# Reshaping a nanobody against a DUF2007 protein

The target, a DUF2007 domain-containing protein from Bacteroidota: MKKQDLVCVFKGDAFEAEVVKARLESEGILAMIMNHSMSAIFSTYTATTGPICVMVNQQDEQLAKQILEDK

The starting nanobody: QVQLVESGGGLVQPGGSLRLSCAASGFPISRYITGWYRQAPGKQRELVARFAADTPIEYADSVKGRFTISGDNAKNTVYLQMNSLKPEDTAVYYCNAQRLGPIGDPGSESYWGQGTQVTVSS

Here is the predicted structure of the unmutated complex.
């Protein structure tokens, strides 16, 4: 849907992003990794080398942040 | 409270093996990203290996196939088995435990041990 409200709840490297995604999904939150360096895989384009975001639906933002703050 | 204590370092000949241990207290390692970093004189600290539950283990390219990281949750301890050691593996090895917080949260935590020296020399 064009009204997809995704928000970034975590930024880090690829390993960290996978850990966060796995943790959120274990709590029932759908998470997606947004890789700003995806174009480097195709060898013809380099957009950025910045951190990788873990995205969740906006409705889950508060719960996702709470889960990540929980020790 | 929170403490990481490394052990198992020493002097070894090229081709030899060592097993490092990192005993954690004050937190359960199963809830953290845990791993090993090393720092040789005059160099920046670099990742050797790290893992977390339900994710693939990450190794530095220079140690793949020679080093194995593992954990024992019952003993709250992380291990690094180092085989086929080379002089370039000489460094102080540090245990690390890291909890990842959400974007904008200053509550992220990272704990370091004091380090254990590994020396690989003829």
């Amino acid at each position: 849907m064009k009204k997809q409200d995704l928000v970034c709840v975590f930024k880090g490297d690829a390993f960290e992003a996978e850990v966060v995604k796995a943790r959120l999904e274990s709590e029932g939150i759908l998470a997606m990794i947004m890789n700003h360096s995806m174009s480097a895989i195709f060898s013809t384009y380099t957009a950025t080398t910045g951190p990788i975001c873990v995205m969740v639906n906006q409705q889950d933002e508060q719960l996702a942040k709470q889960i990540l703050e929980d020790k | 409270q929170v403490q990481l204590v490394e052990s198992g370092g020493g002097l070894v000949q090229p081709g030899g093996s060592l097993r490092l241990s990192c005993a954690a207290s004050g937190f359960p390692i199963s809830r953290y990203i845990t791993g090993w970093y090393r720092q040789a004189p005059g160099k920046q600290r670099e990742l050797v290996a790290r893992f977390a539950a339900d994710t693939p283990i990450e190794y530095a390219d220079s140690v793949k196939g020679r080093f194995t990281i593992s954990g024992d949750n019952a003993k709250n301890t992380v291990y690094l088995q180092m085989n086929s050691l080379k002089p370039e593996d000489t460094a102080v090895y540090y245990c690390n435990a890291q909890r990842l917080g959400p974007i904008g949260d200053p509550g992220s935590e990272s704990y370091w041990g004091q380090g254990t020296q590994v020396t690989v020399s003829s």

The target's site combines a helix bearing Phe15, Glu16, Val19 and Arg23, a strand from Cys8 to Lys11, and another helix bearing Lys65, Leu68 and Glu69. Numbering is sequential along each chain, not by antibody convention. All structures and outcomes here are model predictions, untested by experiment.

Each variant is compared with the parent sequence, the best design so far. Swapped residues belong to the binder, and the partners they touch belong to the target.

## 1. R50Q and D54E

In CDR2, Arg50 salt-bridges target Asp13 and rests on Phe15, while Asp54 grazes Ala22. Are these swaps positive, negative or neutral for affinity?

Negative, the model predicts. No reliable pose emerges, possibly because uncharged glutamine cannot replace the salt bridge.

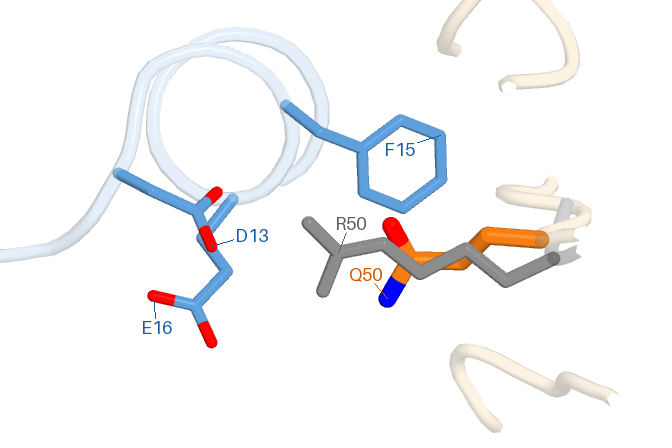
R50Q overlaid on the parent's pose near Asp13, Phe15 and Glu16, with the old side chain gray, the new orange and target residues blue. The close-ups each come from a single predicted structure, whose polar contacts are dashed; the text goes by what most predictions agree on, which may be fewer bonds.

## 2. T55V and G101V

Thr55 lies against target Glu18 and Val19; Gly101, in CDR3, skims Phe10 and Leu68. Does this variant hold the target more firmly?

Yes, in the prediction, and it becomes the parent. Val55 adds contact with Phe15, while Val101 only brushes Phe10. Replacing a hydroxyl with a methyl plausibly suits this greasy helix face, though either swap could be responsible.

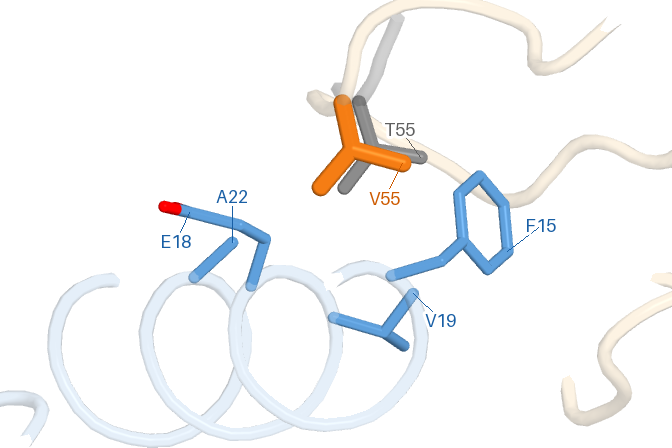
T55V beside target Phe15, Glu18, Val19 and Ala22.

## 3. D54I and D105R

Asp54 hardly reaches target Ala22, and Asp105 sits near the like-charged Glu69. Would you expect these swaps to destabilise the complex?

They likely do. Yet Ile54 now leans on Ala22 and Arg105 salt-bridges Glu69, so the contacts leave the loss unexplained.

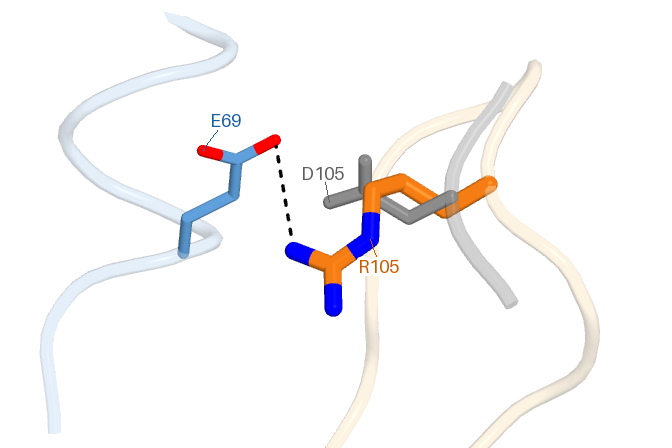
D105R beside target Glu69.

## 4. F51P and L100T

Phe51 grazes target Phe15, while Leu100 nestles among Phe10, Glu16, Val19 and Val20. How does the bound state respond?

It is predicted to be greatly destabilised, with no dependable pose. Polar threonine may suit that hydrophobic patch poorly, and proline may distort the binder's backbone at 51.

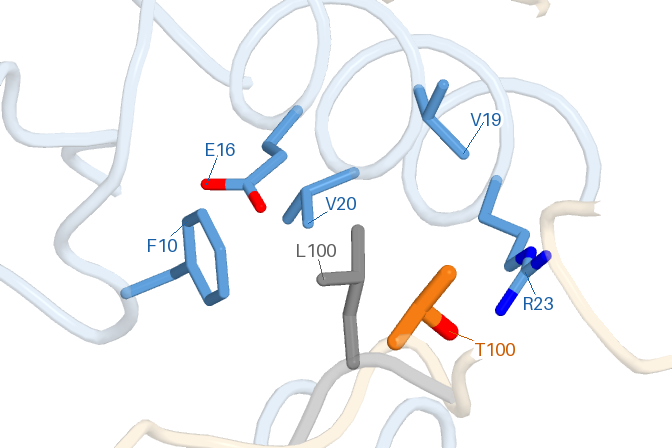
L100T overlaid on the parent's pose, among target Phe10, Glu16, Val19, Val20 and Arg23.

## 5. R31S, R99H and P102M

Arg31, in CDR1, makes a backbone hydrogen bond with target Arg23 and touches Asp70. Arg99 bonds to Glu69's backbone, and Pro102 fits against Lys65, Leu68 and Glu69. A colleague expects weaker binding from this variant; do you?

The model sides with your colleague. Both hydrogen bonds disappear, His99 rests on Lys71, and Met102 keeps only Lys65. Binder Leu100 also loses Val20, suggesting that CDR3 sits less snugly.

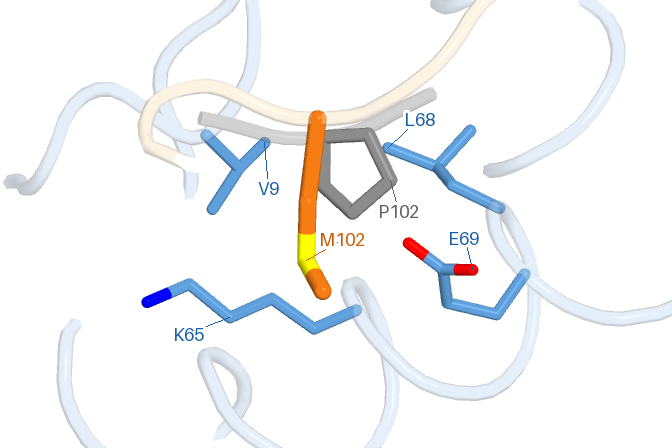
P102M with target Val9, Lys65, Leu68 and Glu69.

## 6. R31L, D54F and V55S

Arg31 bonds to target Arg23 despite their like charges, Asp54 skims Ala22, and Val55 covers Phe15, Glu18 and Val19. How would you rate these swaps for affinity?

Negative, most likely, and the model finds no convincing pose. Serine may give up useful hydrophobic contact at 55, but the three effects cannot be separated.

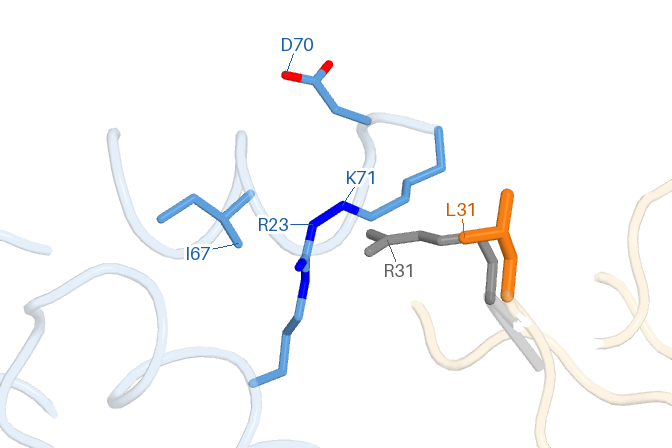
R31L near target Arg23, Ile67, Asp70 and Lys71.

## 7. R31T, Y32W and I103V

Arg31 and, faintly, Tyr32 meet target Arg23. Ile103 lies along Cys8, Val9 and Lys11, pairing its backbone with Val9's. Is the target now held more firmly?

More firmly, by prediction, and all three swaps are kept. Thr31 preserves the backbone bond without the like charge, which may help, and Trp32 brushes Lys71. Val103 retains the strand pairing and trades Cys8 for Phe10. Binder Arg50 also gains a salt bridge to Glu16.

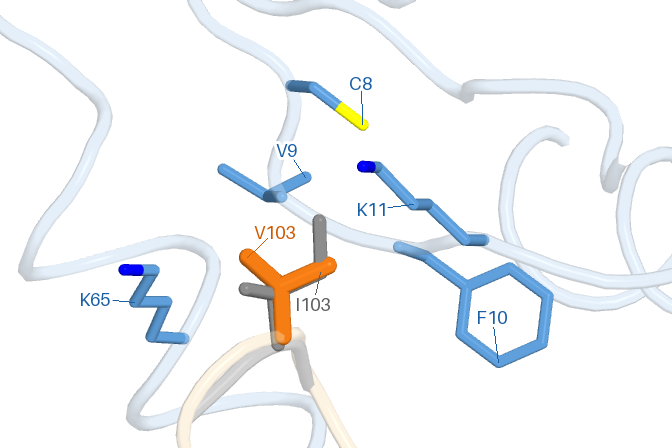
I103V along target Cys8, Val9, Phe10 and Lys11, with Lys65.

## 8. P56V and P102D

Pro56 just reaches target Phe15; Pro102 sits against Lys65, Leu68 and Glu69. Should these swaps unsettle the complex?

Yes, severely, according to the model, which yields no trustworthy pose. Aspartate would put negative charge beside Leu68 and Glu69, and losing two prolines may loosen the loops.

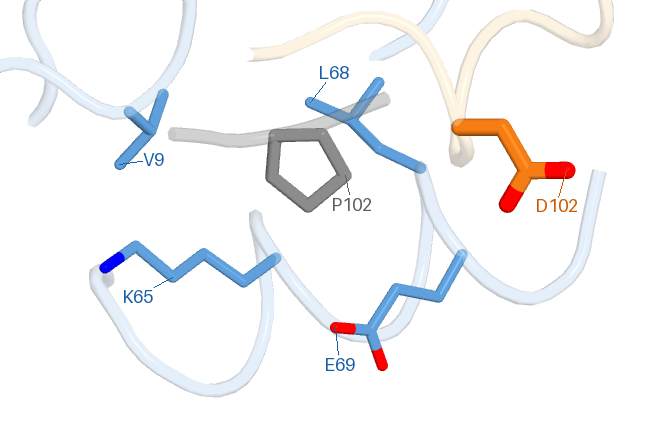
P102D overlaid on the parent's pose, near target Val9, Lys65, Leu68 and Glu69.

## 9. I57E and Q98Y

Ile57 has no lasting target contact, and Gln98 hydrogen-bonds to Glu16. What happens to the bound state?

It is predicted to be stabilised, giving a new parent. Tyr98 keeps the bond and also presses against Glu16, a plausible source of the gain, whereas Glu57 merely grazes Phe15. Binder Arg99 adds a bond to target Lys71's backbone.

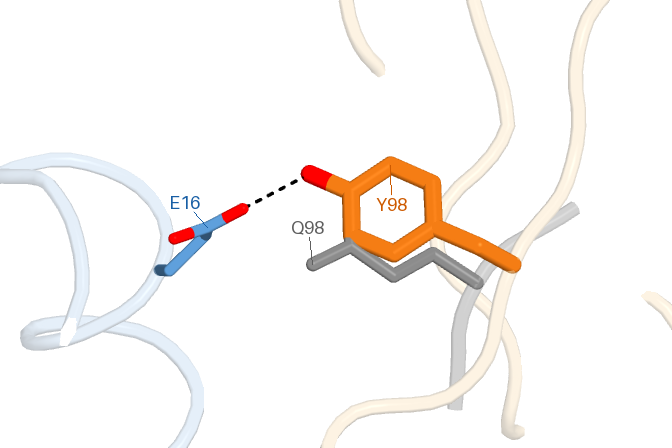
Q98Y beside target Glu16.

## 10. F51H and V55L

Phe51 skims target Phe15, and Val55 covers Phe15, Glu18 and Val19. Would a colleague be right to expect tighter binding?

No, predicted binding is weaker. His51 stays peripheral, Leu55 settles on Val19 and Ala22, and binder Arg99 loses its bond to Lys71. The longer leucine may nudge the binder out of position.

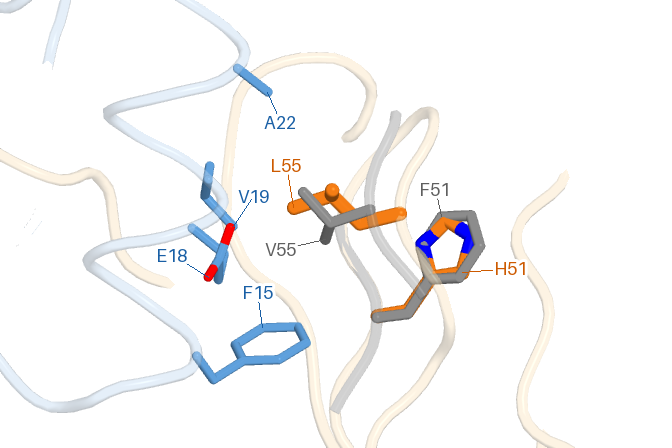
V55L and F51H near target Phe15, Glu18, Val19 and Ala22.

## 11. R50Y, L100A and D105L

Arg50 bridges target Asp13 and Glu16, Leu100 fills the patch between Phe10 and Val20, and Asp105 touches Glu69. Do these swaps raise affinity, lower it or leave it alone?

They most likely lower it sharply, and no credible pose remains. Removing both salt bridges while shrinking a hydrophobic anchor probably costs too much.

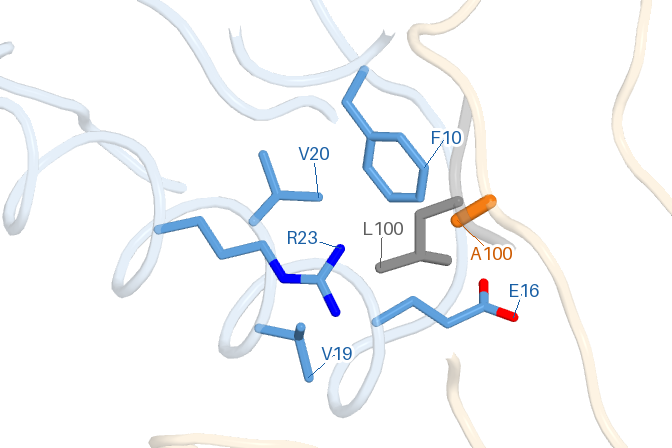
L100A overlaid on the parent's pose, among target Phe10, Glu16, Val19, Val20 and Arg23.

## 12. Y98F, L100P and P102S

Tyr98 bonds to target Glu16, Leu100 occupies the hydrophobic patch, and Pro102 meets Lys65, Leu68 and Glu69. Is this variant's grip firmer than the parent's?

No, it is modelled as looser. Phe98 still touches Glu16 but lacks the hydroxyl for bonding. Pro100 keeps just Phe10 and Val20, and Ser102 just Lys65. Any of these losses could contribute.

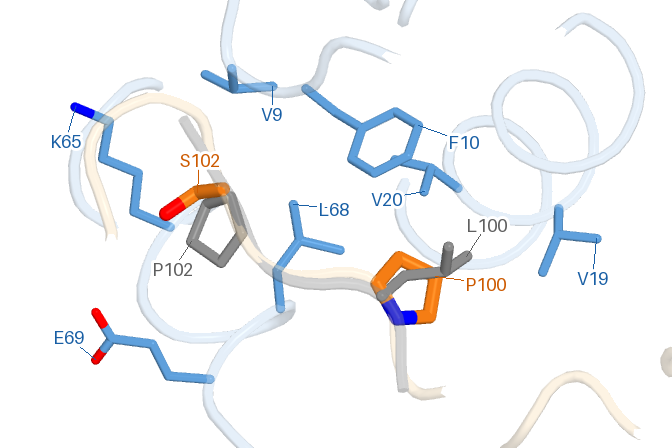
L100P and P102S with target Val9, Phe10, Val19, Val20, Lys65, Leu68 and Glu69.

## 13. I33V and T34V

In CDR1, Ile33 rests on target Phe15 and Glu16, while Thr34 has no persistent partner. Would you expect a less stable complex?

Stability likely stays about the same, and the parent is retained. Val33 only grazes Phe15 and Val34 makes no steady contact, suggesting that isoleucine's extra reach matters little.

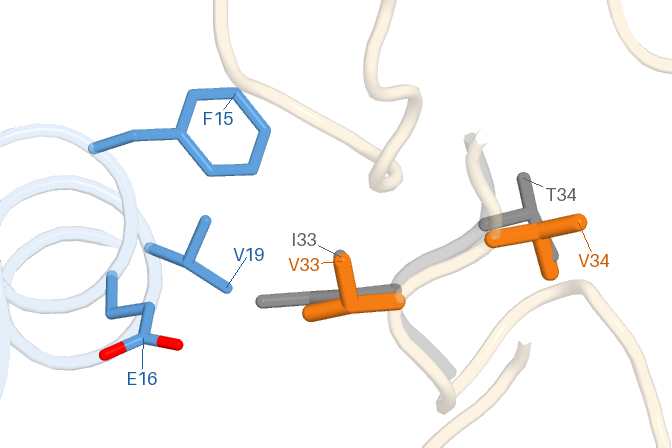
I33V and T34V near target Phe15, Glu16 and Val19.

## 14. R50I and Y98I

Arg50 and Tyr98 both engage target Glu16, and Arg50 also reaches Asp13 and Phe15. How would you describe the effect on the bound state?

The model finds it heavily destabilised, without a reliable pose. Isoleucine side chains cannot hydrogen-bond, so the target's carboxylates are probably left without partners.

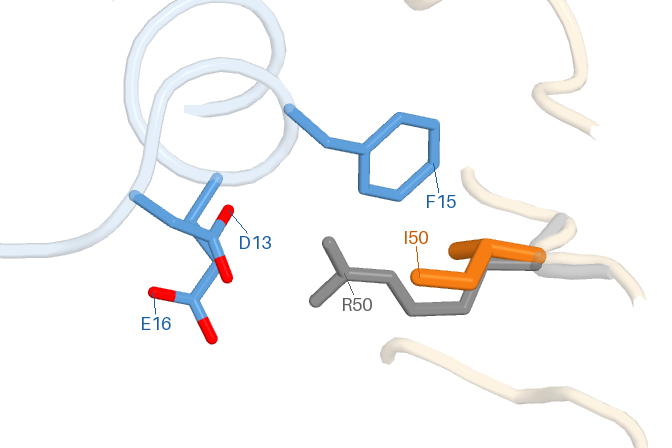
R50I overlaid on the parent's pose, near target Asp13, Phe15 and Glu16.

## 15. R50E and D54S

Arg50 pairs with target Asp13 and Glu16; Asp54 brushes Ala22. Is a colleague right to suspect poorer binding?

Yes, predicted binding is far poorer, and no pose is convincing. Glutamate at 50 would face two acidic residues, presumably turning attraction into repulsion.

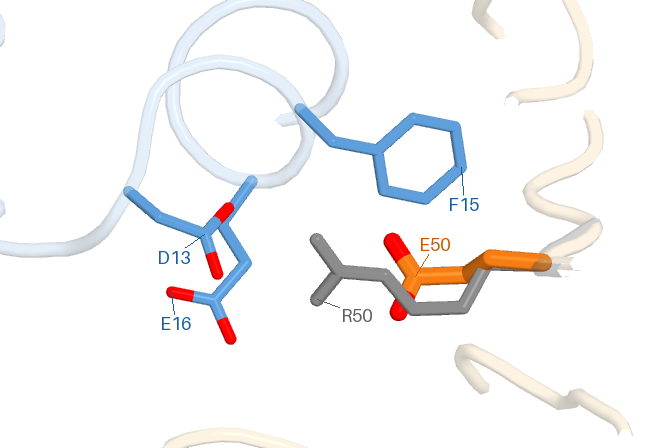
R50E overlaid on the parent's pose, near target Asp13, Phe15 and Glu16.

## 16. D54N and L100P

Asp54 skims target Ala22, and Leu100 contacts Phe10, Glu16, Val19 and Val20. Are these swaps positive, negative or neutral for affinity?

Roughly neutral, most likely, so the parent stays. Asn54 remains marginal, Pro100 holds Phe10 and Val20, and binder Ile33 picks up Val19. Proline's nonpolar ring seems to suffice, which points to Y98F or P102S as the trouble in variant 12.

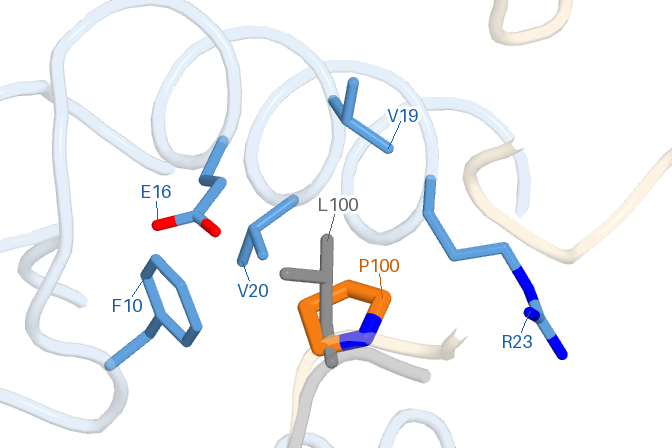
L100P among target Phe10, Glu16, Val19, Val20 and Arg23.

## 17. F51R and P56A

Phe51 and Pro56 each lie at the fringe of target Phe15. Do these swaps leave the target bound more firmly?

Yes, the model predicts, and both are kept. Arg51 and Ala56 still only graze Phe15. Binder Thr31 gains contact with Lys71, while Ala52 loses Phe15 and Val55 loses Phe15 and Glu18. These shifts offer no clear explanation.

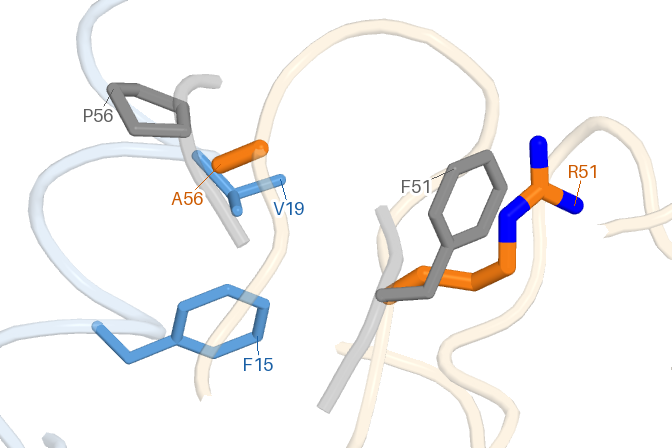
P56A and F51R near target Phe15 and Val19.

## What the predictions favor

Variant 17 is the best overall, with a confidently modelled interface and far better predicted binding than the start. It carries R31T, Y32W, F51R, T55V, P56A, I57E, Q98Y, G101V and I103V.

Its sequence: QVQLVESGGGLVQPGGSLRLSCAASGFPISTWITGWYRQAPGKQRELVARRAADVAEEYADSVKGRFTISGDNAKNTVYLQMNSLKPEDTAVYYCNAYRLVPVGDPGSESYWGQGTQVTVSS

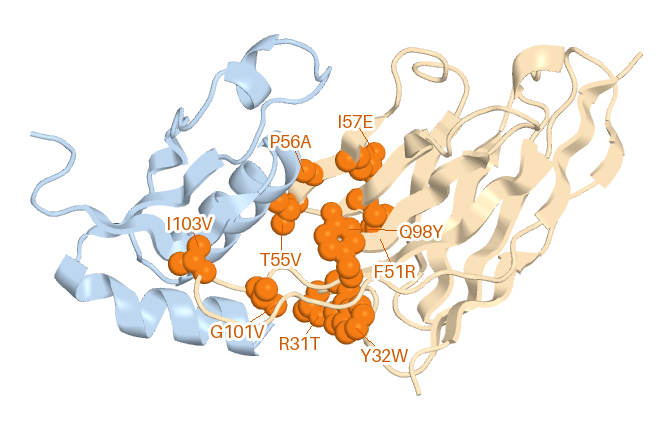
The final complex, with the target pale blue, the binder pale orange and side chains changed from the start as orange spheres.

Since swaps always come in groups, individual preferences are inferences. The predictions favor arginine at binder position 50, facing target Asp13 and Glu16, and a hydrogen-bonding tyrosine at 98, also against Glu16. The target's hydrophobic helix face appears to want valine at 55 and leucine at 100, where proline is tolerated. Pro102 suits the helix around target Leu68, and Val103 pairs with the strand at Val9. At the rim, Thr31 bonds to target Arg23 without adding positive charge, and Arg99 bonds to the backbone of Glu69 and Lys71.

The predictions argue against replacing binder Arg50 or Pro102, and against threonine or alanine at 100 and serine or leucine at 55. They also warn against trusting one attractive contact: the variant that gains a salt bridge to target Glu69 still fares worse.